Side-chain replacements in a minibinder against a lipoyl-binding domain

A lysine in a loop between two strands, flanked by alanine and methionine, was the landmark of this site on the target, a lipoyl-binding domain-containing protein. Facing it was a three-helix minibinder of 63 residues. All structures and binding effects described here were computed, and only experiments could confirm them.

Target sequence: MKKQYDFKNDRFYNSNHLWMEKDESGKVTVGMDELGLDSLGELAYLTLPGVGTPVEMGKPMGSMEAAKMTGELCAPVSGIVIEKNDAVLQNPLLVNEEPYDKGWLVKIKPTNWEEESVSMVSGDNLAPWIEAEIERFETKGILD

Starting binder sequence: ELKFDPSMSDEEQFKLLKEARRRYKRRMKEAKSKGLSIKEIRKEHFSLLRQMSKSPFYKEFFQ

Each mutant carried one replacement and was compared with the parent sequence, meaning the best design up to that point.

The first replacement, F61→I, was in the binder's third helix, where phenylalanine lay against target K140 and I142 and hydrogen-bonded to K140 through its backbone. Predicted affinity held about level, and the parent sequence was retained. Isoleucine kept only the contact with target I142, which suggested that an aromatic ring was not essential here.

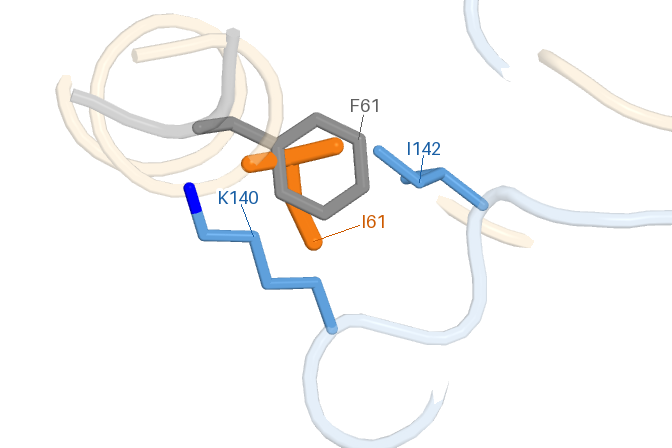
F61→I beside target K140 and I142, with the old side chain in gray, the new one in orange and target residues in blue. In every panel, a dashed line is a polar contact in that particular model; some don't hold up in repeat predictions, and the text doesn't count them.

The neighboring binder residue, whose backbone also hydrogen-bonded to target K140, was changed by E60→Y. Predicted affinity fell, and the mutant could not be placed reliably on the target. A backbone bond does not require glutamate, so the contacts did not explain the loss.

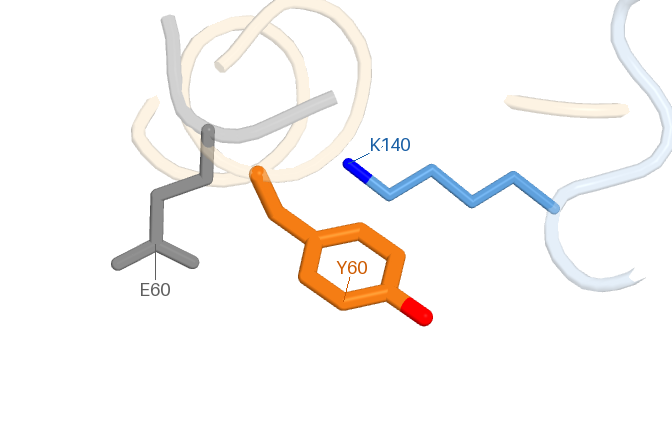
E60→Y shown with target K140.

Y58→F removed the hydroxyl from a third-helix tyrosine that rested on target M69 and hydrogen-bonded to the backbone of target T70. The replacement was predicted to be damaging, and the binding arrangement became uncertain. Phenylalanine preserves the ring, so the missing hydrogen bond was the likely cause.

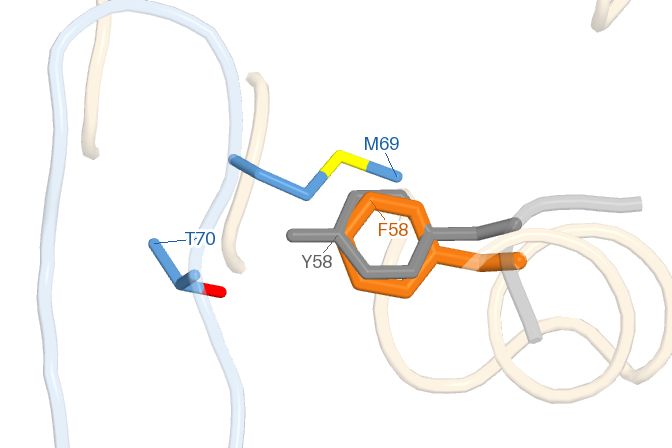
Y58→F shown with target M69 and T70.

In the binder's first helix, F14→L replaced a phenylalanine that lay against target G141. Predicted affinity rose, and this mutant became the parent sequence. Leucine kept the contact, while binder K18 gained a hydrogen bond to the backbone of target G141 and binder K25 settled against target E42. The smaller hydrophobic side chain may have let the helix sit more closely against the target.

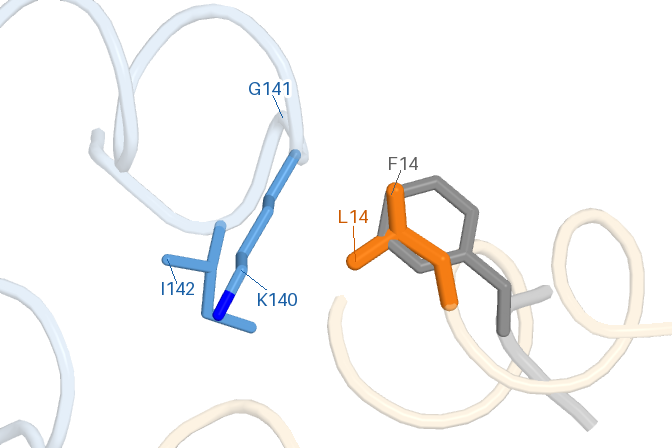
F14→L beside target K140, G141 and I142.

Farther along that helix, S33→E introduced a negative charge where serine had no lasting contact with the target. The change was predicted to be tolerated but offered no advantage, and it was not kept. Glutamate also stayed clear of the target, which probably explained the neutral result.

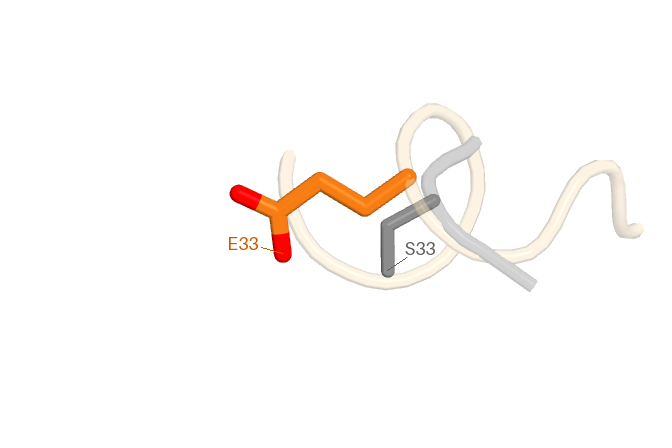
S33→E, with no target residue near enough to be drawn.

Y58→N put a short amide in place of the binder tyrosine that contacted target M69 and the backbone of target T70. Predicted affinity fell, and no dependable model of the complex emerged. Asparagine can form hydrogen bonds, but it probably lacked both the reach and the packing surface of tyrosine.

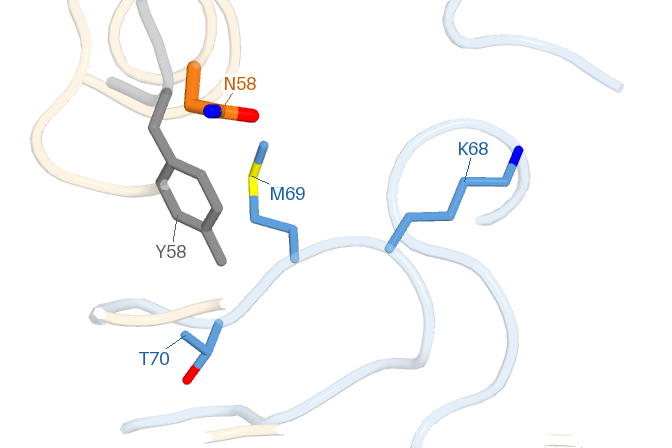
Y58→N beside target K68, M69 and T70.

With L14→E, the binder leucine resting on target G141 gave way to an acidic residue. This was predicted to be damaging, so leucine stayed. Glutamate only grazed the glycine, binder K18 lost its bond to that residue's backbone, and binder R21 no longer lay against target A67. A backbone hydrogen bond from binder Q63 to target K140 did not compensate. The likely difficulty was a carboxylate, which prefers water, occupying a spot suited to nonpolar packing.

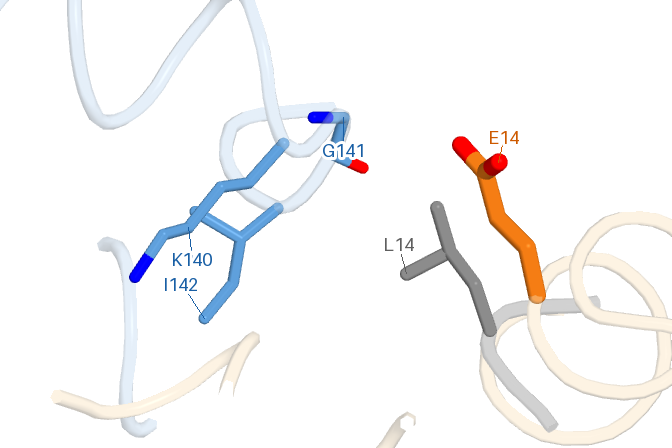
L14→E beside target K140, G141 and I142.

In the binder's second helix, R42→K replaced an arginine that hydrogen-bonded to the backbone of target A44. Predicted affinity was essentially unchanged, and arginine was retained. Lysine merely brushed that alanine, while the backbone of binder Q63 gained a bond to target K140. Either the arginine's bond contributed little or the gain elsewhere offset its loss.

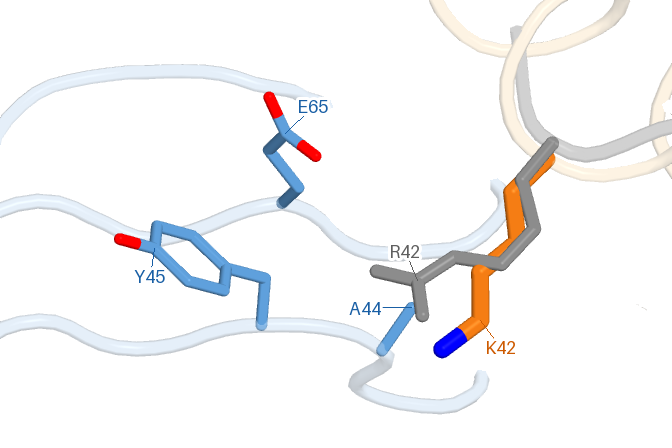
R42→K near target A44, Y45 and E65.

Q63→Y altered the binder's C-terminal residue, which had no persistent target contact in the parent sequence at this stage. The mutant's predicted affinity fell. Tyrosine did reach target M69 and lie against it, so the contacts gave no clear reason for the decline. An added contact was not in itself evidence of a better design.

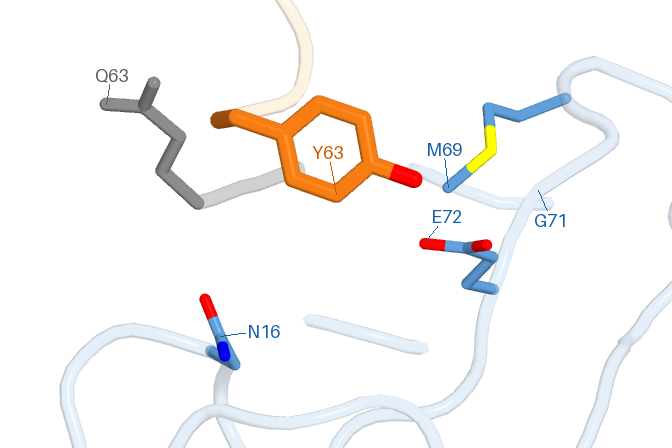
Q63→Y with target N16, M69, G71 and E72.

Y58→I placed a branched aliphatic side chain where the binder's tyrosine met target M69 and bonded to the backbone of target T70. It was predicted to be damaging, and the binder's placement was left in doubt. Taken with the phenylalanine and asparagine mutants, this suggested that the position needed a ring and a hydrogen-bonding tip together.

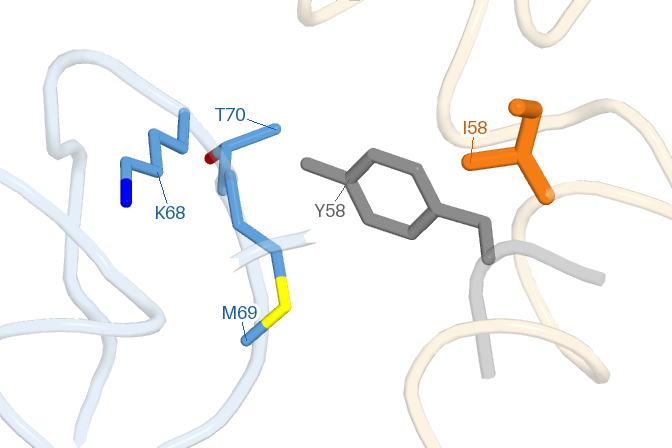
Y58→I beside target K68, M69 and T70.

R21→Y changed a first-helix arginine with mixed surroundings. It formed salt bridges with target E42 and D144 and lay across target A67 and K68, which put its positive charge close to that of the lysine. Predicted affinity rose sharply, and the mutant became the parent sequence. Tyrosine preserved the packing against target A67 and K68 and hydrogen-bonded to target E42. A neutral ring with a polar tip could plausibly cover the loop and engage the acid without repelling the lysine, a benefit that appeared to outweigh the lost salt bridges.

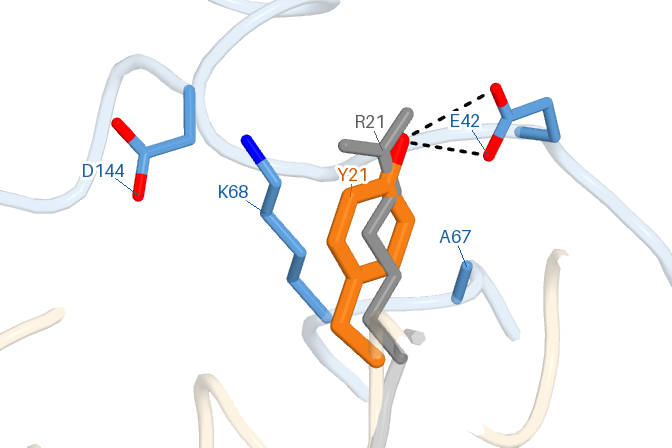
R21→Y among target E42, A67, K68 and D144.

K43→E reversed the charge of a second-helix binder residue that made no regular contact with the target. Predicted affinity hardly moved, and the replacement was set aside. Glutamate found no partner on the target either, so charge at this position seemed to matter little.

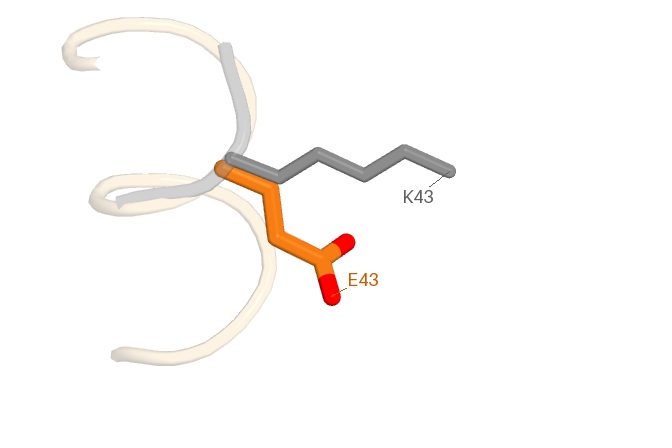
K43→E, with no target residue within drawing range.

R42→K was then made in the parent sequence containing Y21, where the arginine only skimmed target A44. The exchange was predicted to be tolerated, with no gain to carry forward. Lysine made similarly faint contact, and binder F62 lost its packing against target I142. The result was consistent with a peripheral role for binder position 42.

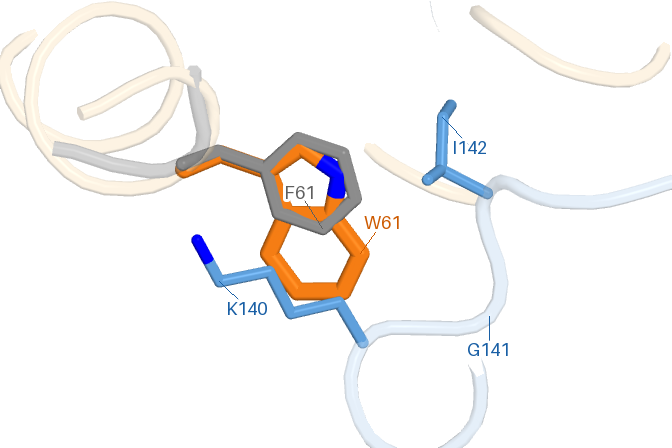
R42→K shown with target A44.

F61→W enlarged the binder ring that lay against target K140 and I142, at a position whose backbone bonded to K140. Predicted affinity fell. Tryptophan retained all of these interactions, so the contacts alone did not account for the result. Its greater bulk may have been harder to accommodate.

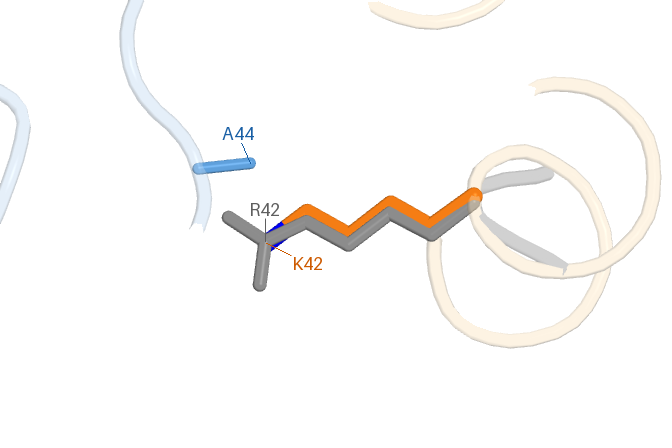
F61→W beside target K140, G141 and I142.

H45→I replaced the second-helix histidine that hydrogen-bonded to the backbone of target A67. The replacement was predicted to be severely damaging, and the mutant had no trustworthy bound arrangement. An isoleucine side chain cannot make that bond, which had probably helped to position the binder against the target's lysine-bearing loop. The change from a flat ring to a branched shape may also have contributed.

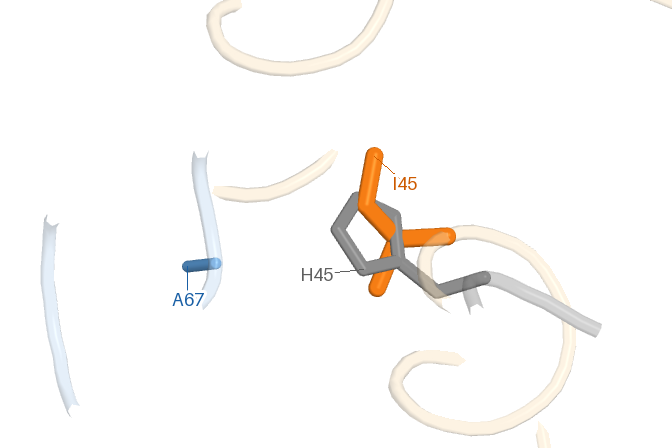
H45→I shown with target A67.

In the F61→L mutant, leucine took the place of the binder phenylalanine that contacted target K140 and I142. This was predicted to be advantageous, and it was carried into the parent sequence. Leucine kept both the packing and the backbone bond to target K140. In addition, binder Y58 gained a hydrogen bond to the backbone of target K68, and the backbone of binder E60 gained one to target K140. A compact side chain may have let the third helix seat better. Isoleucine, equal in size but branched nearer the backbone, had given no such benefit in an earlier parent sequence, so shape probably mattered too.

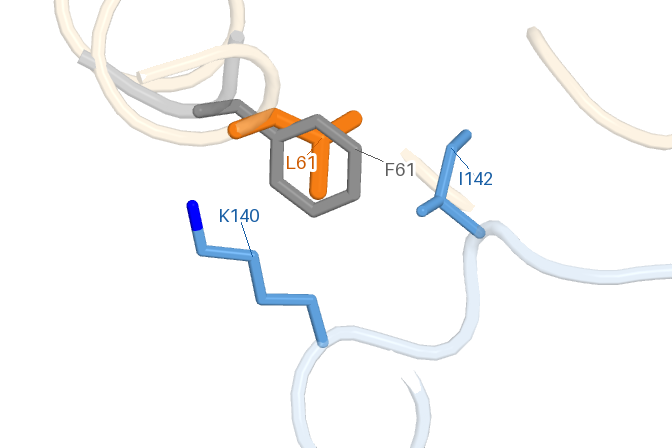
F61→L beside target K140 and I142.

R50→S shortened a second-helix residue that formed a salt bridge with target E65. Predicted affinity stayed much the same, and arginine remained in place. Serine gave up the bridge and made only glancing contact with target T70. The ion pair apparently added little, as often happens when water competes for both charges.

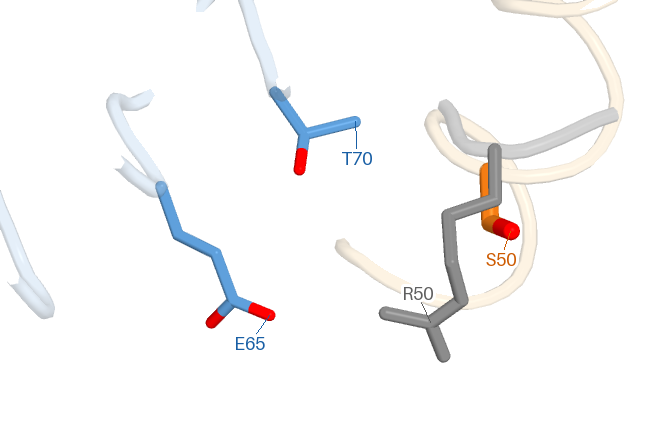
R50→S near target E65 and T70.

L49→F introduced a ring where a leucine of the binder's second helix rested against target K68 and M69. Predicted affinity fell steeply, and leucine was kept. Phenylalanine touched the same residues as well as target A67, but binder L17 lost its packing against target K68, and binder Y58 lost its bond to that lysine's backbone. The larger side chain may have crowded the loop and disturbed its fit with the other helices.

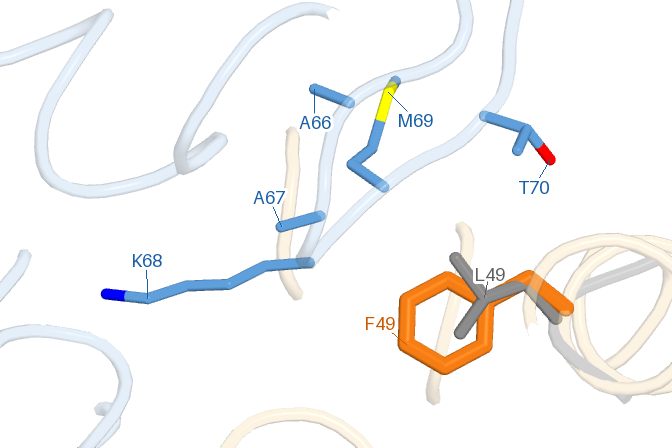
L49→F with target A66, A67, K68, M69 and T70.

The best design overall combined F14→L, R21→Y and F61→L. Its predicted affinity was far above that of the starting binder, and its interface was modelled with confidence.

Final binder sequence: ELKFDPSMSDEEQLKLLKEAYRRYKRRMKEAKSKGLSIKEIRKEHFSLLRQMSKSPFYKELFQ

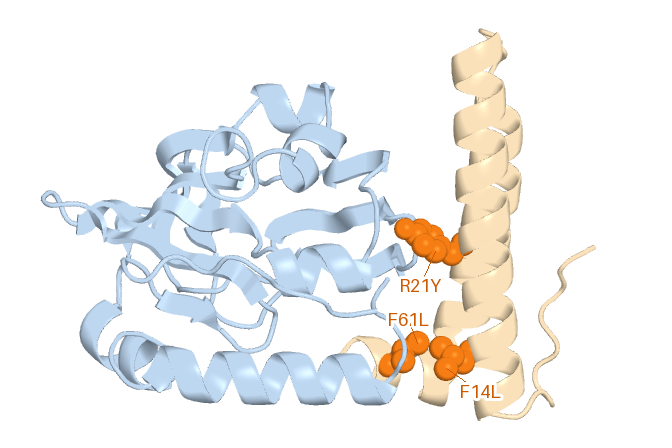
The whole final complex, with the target in pale blue, the binder in pale orange and the side chains that differ from the start as orange spheres.

Taken together, the predictions favored a binder that surrounded the target's A67 to T70 segment with well-fitted side chains and hydrogen bonds to its backbone. Histidine at binder position 45 bonded to target A67, tyrosine at binder position 58 bonded to target K68 and T70, and leucine at binder position 49 lay against target K68 and M69. Tyrosine suited binder position 21, where in the final model it covered target A67 and K68 and hydrogen-bonded to target E42 and D144. Binder L17, Y24, F46 and F62 supplied further packing, although no mutant tested them.

Near the target's C-terminal K140 to I142 stretch, the predictions preferred leucine to phenylalanine at binder positions 14 and 61. The benefit at position 14 may have been indirect, since L14 was not among the final model's contacts while binder K18 still bonded to target G141. Binder positions 33, 42, 43 and 50 tolerated the replacements tried. The binder changes to avoid, on computed evidence, were above all the loss of histidine at 45 and extra bulk at 49, along with a return to arginine at 21, beside the target's lysine. The predictions also disfavored giving up tyrosine at 58, or placing glutamate at 14, tryptophan at 61, or tyrosine at 60 or 63.